The target is a zinc-finger domain-containing protein from Eubacteriales.

Target sequence: MPDSVRPVCKRCLLADVDVDGLYKKVSELIELMPEDVRADSELYSYRLEICKRCDSLENGICRECGCLVELRAAARKNYCPSVYKFWKSVENVGS

Starting minibinder sequence: SDEFEEAERLKRAVPRLARRFERAFEAGASDRELMRIVRRELRSMARSPEGRRLALAVRATLQFAIEMRDDPEISYELIRRLQ

Predicted structure:
């Protein structure tokens, strides 16, 4: 009898693994963020590219904090939970 | 079936987690403490494929409430929806 190993995709975002509409749920949540809270598309993509190359990423979750990175990266004031802070908080610009 | 009984157990566990989370959230618990509550309670729930899917969805919702903490209308609505 095979031991079913949970598919662990290192360096995969939630969008890459598509678990029963979880990515759709995350996308809907991000759409609820006010515009002044939400990272713009350039900042968001920048943060996610860093997370995609990080050894702590498994199936969309950062092992440093146990957070879904696609949610954490979407808020401008959030930061990478690693002690190395691979990406940092961005407060409102030009306010 | 065993899947039905697991689903019934999960239906009771999620509101209990949400109430516990809300209490700590209202009391000013840190993001770390709040995620610790979530992870602890969800570990006992994720014993089947259905449980794991539900646990991930609940995690996403409660994590989002933390992210939106400065907007109580959004954050509390999400927490209360789980109750």
């Amino acid at each position: 009898m095979p031991d079913s190993v949970r598919p662990v995709c290192k360096r995969c975002l939630l969008a890459d693994v598509d678990v029963d509409g979880l990515y759709k749920k995350v996308s809907e949540l991000i759409e609820l963020m006010p515009e002044d809270v939400r990272a713009d598309s350039e900042l968001y993509s920048y943060r996610l590219e860093i997370c995609k190359r990080c050894d702590s990423l498994e199936n969309g979750i950062c092992r440093e904090c146990g957070c879904l990175v696609e949610l954490r990266a979407a808020a401008r004031k959030n930061y990478c939970p690693s002690v190395y802070k691979f990406w940092k908080s961005v407060e409102n610009v030009g306010s | 079936s065993d899947e039905f009984e697991e689903a019934e157990r999960l239906k009771r566990a999620v509101p209990r987690l949400a109430r516990r989370f809300e209490r700590a959230f209202e009391a000013g618990a840190s993001d770390r403490e709040l995620m610790r509550i979530v992870r602890r309670e969800l570990r006992s729930m994720a014993r089947s494929p259905e449980g794991r899917r539900l646990a991930l969805a609940v995690r996403a919702t409660l994590q989002f409430a933390i992210e939106m903490r400065d907007d109580p209308e959004i954050s509390y609505e999400l927490i209360r929806r789980l109750q």

All structures and binding outcomes described here are computed predictions, and none is an experimental measurement.

Is the binder with R52V+E67K+M68V predicted to be weaker or stronger than its parent, the starting design?

Result: Much weaker, by prediction. In the parent's helix 3, E67 touches target M33 and hydrogen-bonds to target N78, M68 lies against target M33 and P34, and R52 has no stable partner. The mutant cannot be placed reliably. Reversing the charge at 67 or shortening 68 could be responsible.

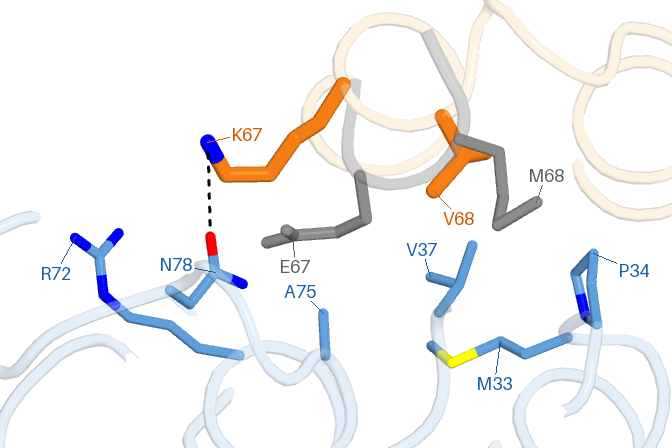
E67K and M68V near target M33, P34 and N78, with old side chains gray, new ones orange and target residues blue. These views use one predicted model apiece and draw its polar contacts as dashes; the text counts only contacts that most of the models share.

Should we expect Q63F to boost binding?

Result: No, expect a steep decline. Binder Q63, in helix 3, rests against target C67 and L71 and hydrogen-bonds to the backbone of target L68. A phenylalanine side chain cannot make that bond, which may be why no convincing complex emerges.

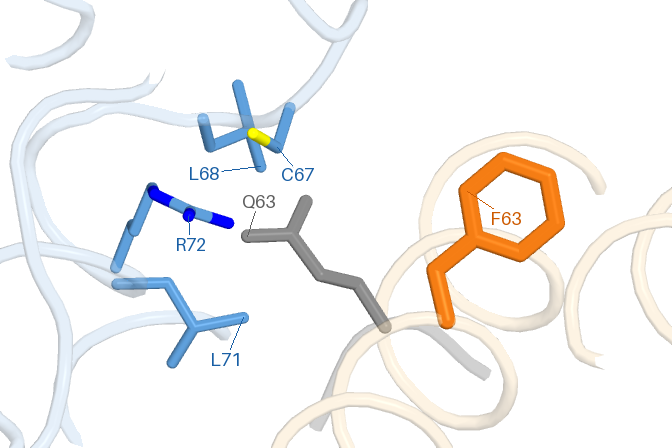
Q63F beside target C67, L68 and L71.

Could A57Y+F64Q+M68W weaken the interaction with the target?

Result: Yes, it is predicted to weaken it. Binder F64 sits in a hydrophobic patch formed by target L29, L32, M33 and L71, where polar glutamine is probably a poor match. The mutant also enlarges A57, which grazes target L22 and K25, and M68. Its placement is uncertain, and these effects cannot be separated.

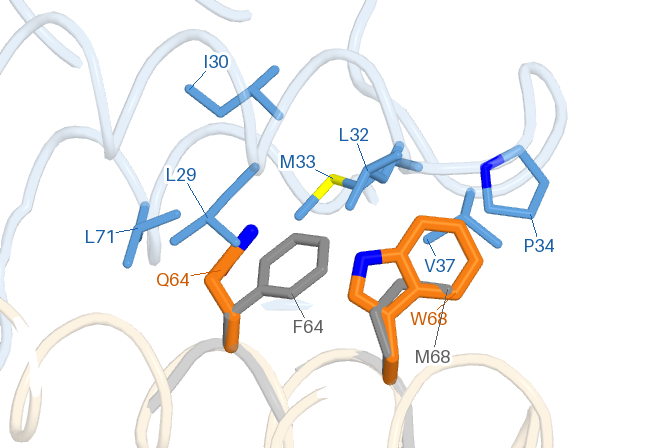
F64Q and M68W, overlaid on the parent's pose, near target L29, M33, P34 and L71.

What happens to affinity when R53T+T61Y+Q63I is introduced into the binder?

Result: Predicted affinity falls. Threonine cannot reproduce the salt bridge from binder R53 to target D20, and isoleucine lacks the amide of Q63. Tyrosine adds bulk where binder T61 only brushes target K25 and L29. With no dependable model of the new contacts, any of these may contribute.

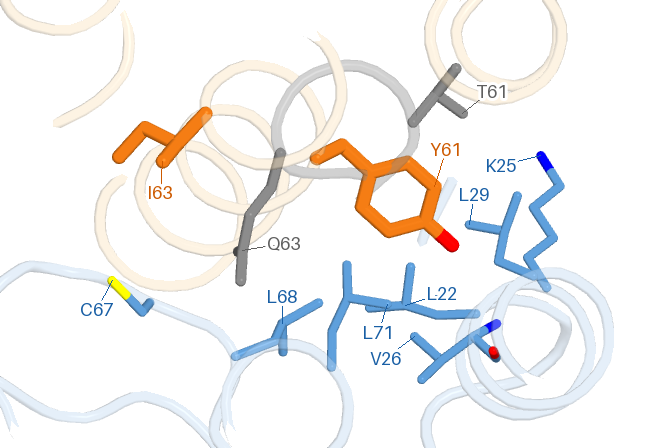
T61Y and Q63I near target K25, L29, L68 and L71.

Does Q63W compromise binding?

Result: Yes, predicted binding is severely compromised, and the mutant finds no clear position on the target. Tryptophan can donate a hydrogen bond, but its large, rigid ring probably cannot meet the backbone of target L68 as slender glutamine does.

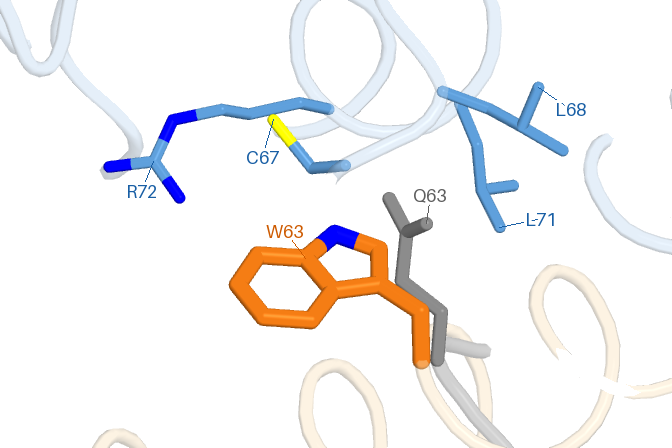
Q63W beside target C67, L68, L71 and R72.

Can the Q63L+F64Y+I74V mutant out-bind the parent?

Result: No, it is predicted to fall far short. The binder loses its hydrogen-bonding group at 63, gains a hydroxyl on the ring that faced the target's hydrophobic patch, and shortens I74, a helix 4 residue that skims target L32. The new contacts are unresolved, though the single mutants suggest that losing Q63 could suffice.

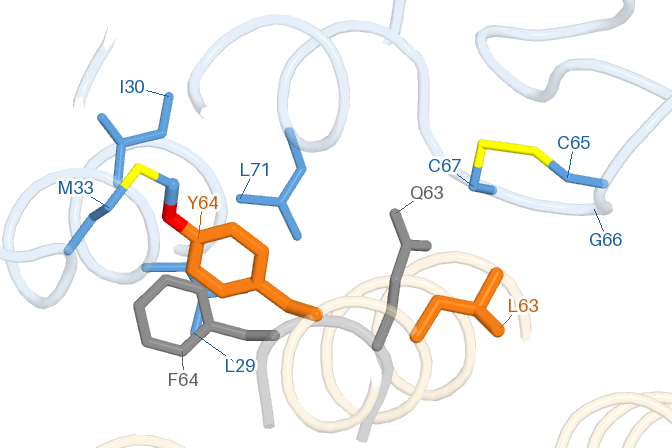
F64Y and Q63L near target L29, M33, C67 and L71.

Weaker or stronger: what is predicted for the binder with Q63I alone?

Result: Much weaker, with no reliable arrangement in the model. Isoleucine is far smaller than tryptophan and could in principle suit target C67 and L71. Its failure suggests that hydrophobic contact cannot replace the hydrogen bond to target L68, although its branched shape may also fit poorly.

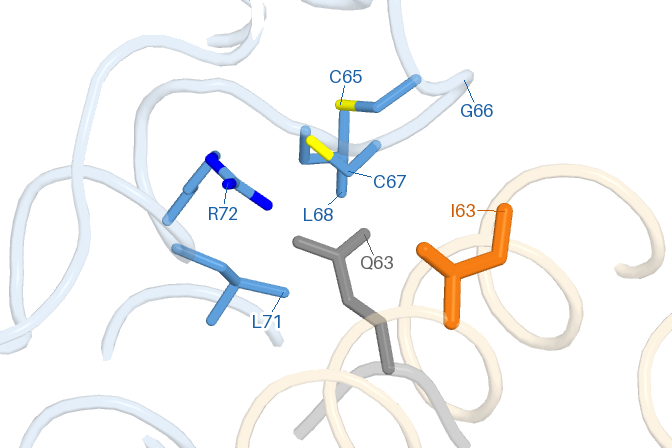
Q63I beside target G66, C67, L68 and L71.

Should we expect M35T to boost binding?

Result: No, expect a large decline. Binder M35, in helix 2, makes only glancing contact with target G66, and the mutant has no trustworthy pose, so the contacts do not explain the loss. One possibility is that threonine, a poorer helix former, unsettles helix 2.

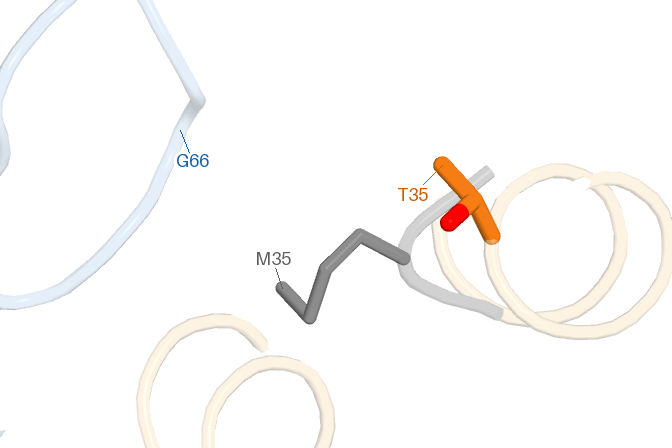
M35T beside target G66.

Could R39A+L56N+Q63R weaken the interaction?

Result: Yes, it is predicted to weaken it greatly. In the parent, R39 of helix 2 brushes target C65 and G66, and L56 leans on target L22. The mutant, whose placement is unclear, trims the former, makes the latter polar and replaces Q63 with a longer, charged residue. Each is a plausible cost.

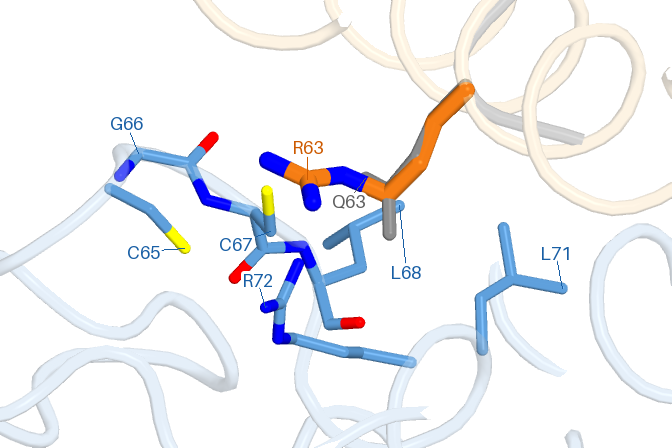
Q63R, overlaid on the parent's pose, near target C67, L68 and R72.

What happens to affinity when the binder receives E67D+I74V+L78Y?

Result: Computed affinity falls. Aspartate keeps the charge of binder E67 but may be too short to reach target N78 and M33. In helix 4, binder I74 and L78 only graze target L32 and L29, respectively. No firm pose shows which mutation matters.

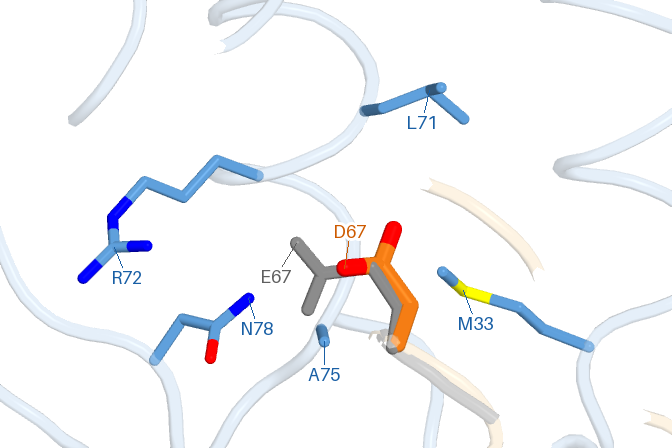
E67D, overlaid on the parent's pose, near target M33 and N78.

Can the A57E+Q63L+F64E mutant out-bind the parent?

Result: No, its predicted binding falls far short, and its contacts cannot be assigned. Glutamate at binder position 57 might attract target K25. Any such benefit is probably outweighed by losing the Q63 hydrogen bond and presenting a charge at 64 to the target's hydrophobic patch.

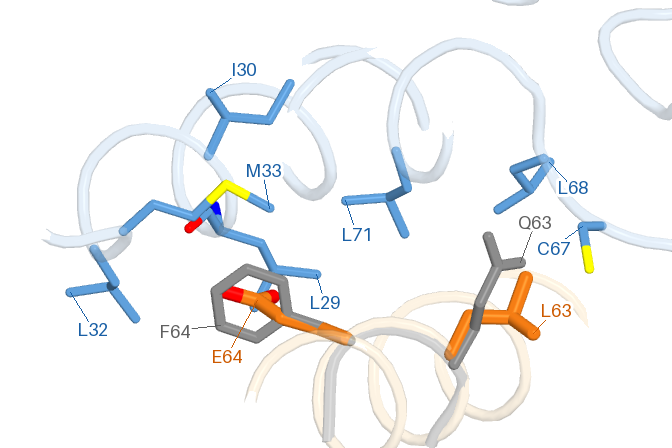
F64E and Q63L, overlaid on the parent's pose, near target L29, M33, L68 and L71.

Can the A57D mutant bind more tightly than the parent?

Result: Yes, by a wide predicted margin. Where alanine in helix 3 hardly reaches target L22 and K25, aspartate lies against K25 and forms a salt bridge with it. Elsewhere, binder D31 gains a salt bridge to target R72, binder E67 meets that same arginine, and binder R32 hydrogen-bonds to the backbone of target E64. Pairing with the lysine plausibly steadies the whole interface. This mutant becomes the parent.

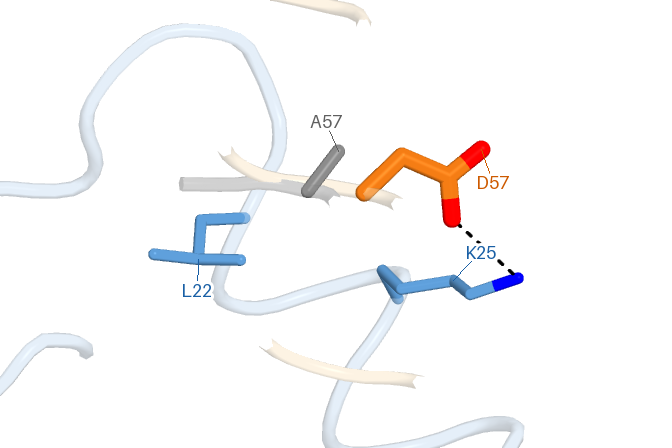
A57D beside target L22 and K25.

Is the binder with R53H+T61I+Q63D predicted to be weaker or stronger than this parent?

Result: Much weaker in the model, with no settled pose. The parent's R53 touches target D20, its T61 skims target K25 and L29, and its Q63 nestles against target C67, L68 and L71. Aspartate is polar, but it is shorter than glutamine and lacks its hydrogen-bond donor, so it may miss the backbone of target L68. The other mutations could share the blame.

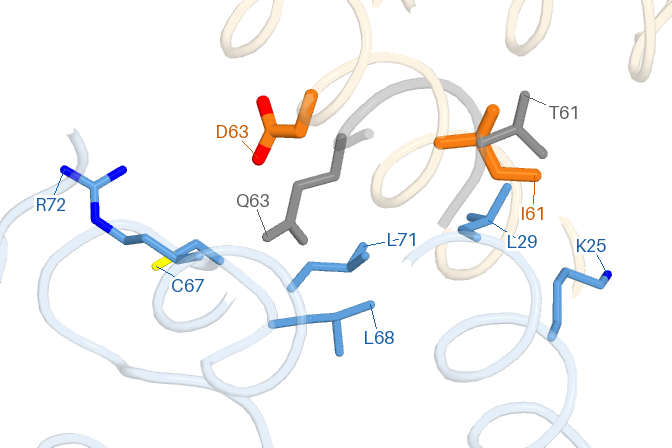
Q63D and T61I near target K25, L29, L68 and L71.

Should we expect R53Y+R59L+F64G to boost binding?

Result: Yes, a boost is predicted. Binder Y53 keeps contact with target D20 and hydrogen-bonds to its backbone. Also in helix 3, R59L trades a hydrogen bond to the backbone of target G66 for hydrophobic contact with target L68. Binder G64 gives up nearly all of the ring's packing, retaining only a faint touch on target L71.

Binder M35 and R39 now settle against target C67 and C65, respectively, and binder T61 hydrogen-bonds to target K25, while the recently gained contacts with target R72 and E64 disappear. The gains at 53 and 59 may outweigh a loss at 64, but none is tested alone. All three mutations pass into the new parent.

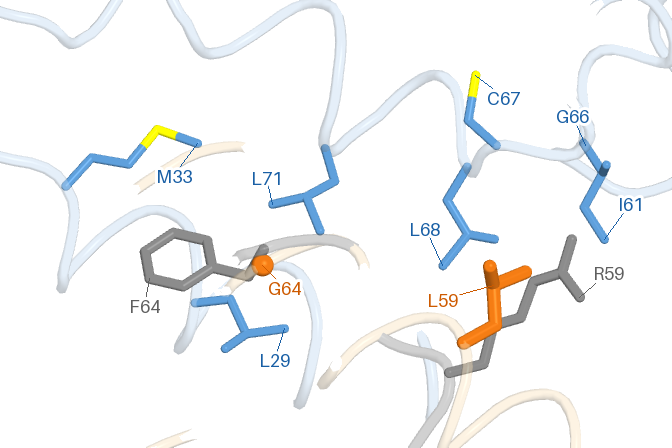
F64G and R59L near target L29, M33, G66, L68 and L71.

Could L56I+L59F+G64D weaken the interaction?

Result: Yes, it is expected to weaken it sharply. Binder L56 and L59 rest on target L22 and L68, and different branching or a bulky ring may spoil those fits. Aspartate at 64 would also bring a charge to the hydrophobic patch. The mutant's pose is too uncertain to distinguish these causes.

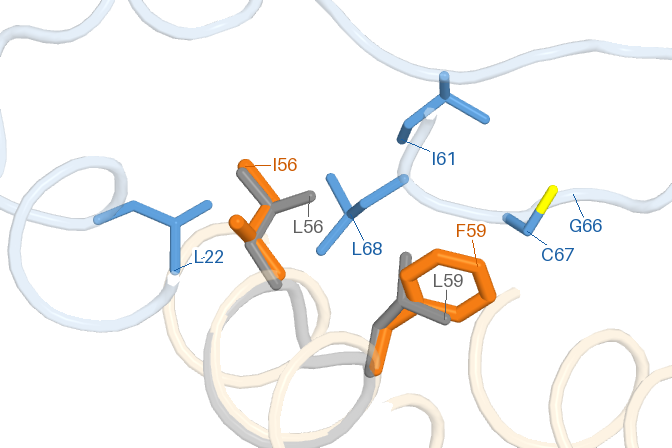
L56I and L59F, overlaid on the parent's pose, near target L22, I61 and L68.

What happens to affinity when D57T+D70Y+I74V is introduced?

Result: Predicted affinity falls steeply, and no dependable complex emerges. Neutral threonine cannot keep the salt bridge from binder D57 to target K25. That is the likeliest cause, though unproven, since the binder's loop residue D70 only brushes target K77 and its I74 only brushes target L32.

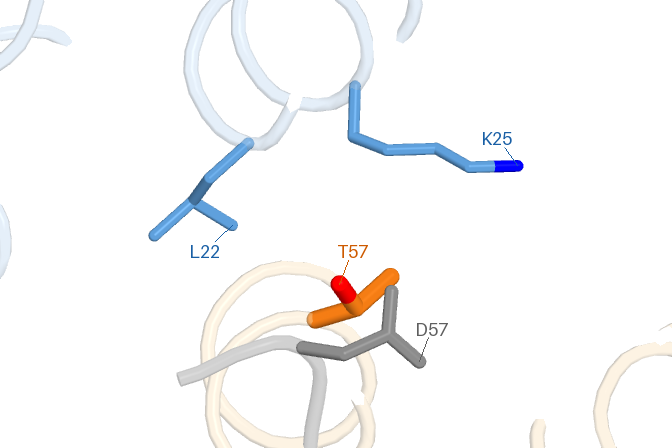
D57T beside target L22 and K25.

Does E3L+G64F+E67I compromise binding?

Result: No, it strengthens predicted binding. The restored binder F64 again covers target L29, L32, M33 and L71. E67I exchanges a hydrogen bond to target N78 for nonpolar contact with target M33, L71 and A75. Binder position 3, in helix 1, has no lasting target contact before or after.

Binder Y53 also reaches target L22, while binder M68 loses target L32 and M33, and binder L78 loses target L29. Fuller coverage of the hydrophobic patch by 64 and 67 probably explains the gain, though their separate shares are unknown. This mutant is kept.

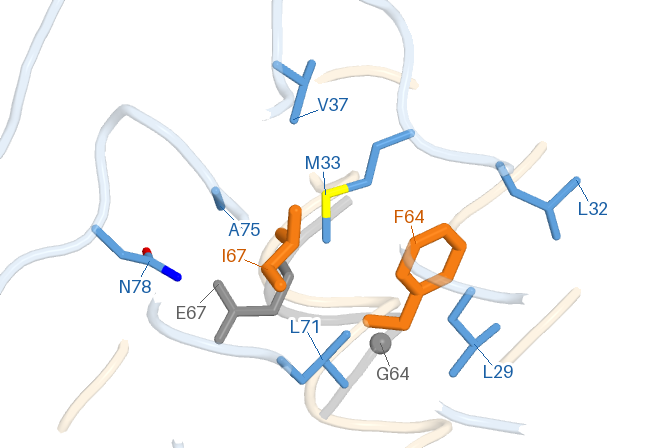
E67I and G64F near target L29, L32, M33, L71 and A75.

The best design overall carries E3L+R53Y+D57 in place of A57+R59L+E67I, and is predicted to bind far better than the starting design.

Final sequence: SDLFEEAERLKRAVPRLARRFERAFEAGASDRELMRIVRRELRSMARSPEGRYLALDVLATLQFAIIMRDDPEISYELIRRLQ

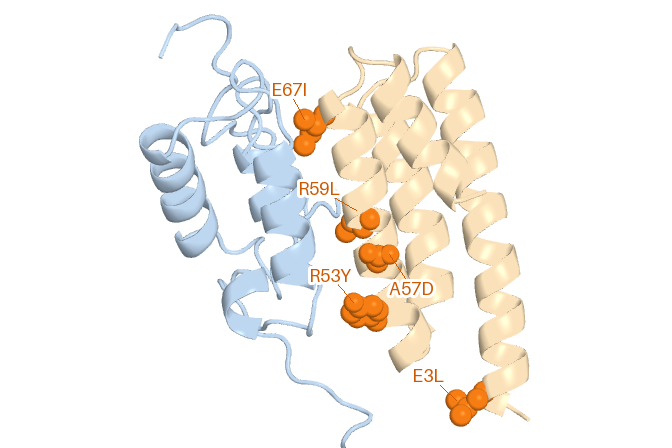
The final complex, with the target pale blue, the binder pale orange and side chains that differ from the start as orange spheres.

The predictions favor an interface carried by binder helix 3, with support from M35 and R39 in helix 2. Single mutations give the firmest lessons: glutamine at 63 for the backbone of target L68, aspartate at 57 for target K25, and methionine over threonine at 35. Combined mutations suggest tyrosine at 53 for target D20 and L22, leucines at 56 and 59 for target L22 and L68, and threonine at 61 for target K25. They also favor phenylalanine at 64 with isoleucine at 67 for the patch around target M33 and L71, although glycine at 64 is tolerated in one combination. The predictions argue against replacing Q63 and, less certainly, against neutralizing D57 or putting a polar or charged side chain at 64.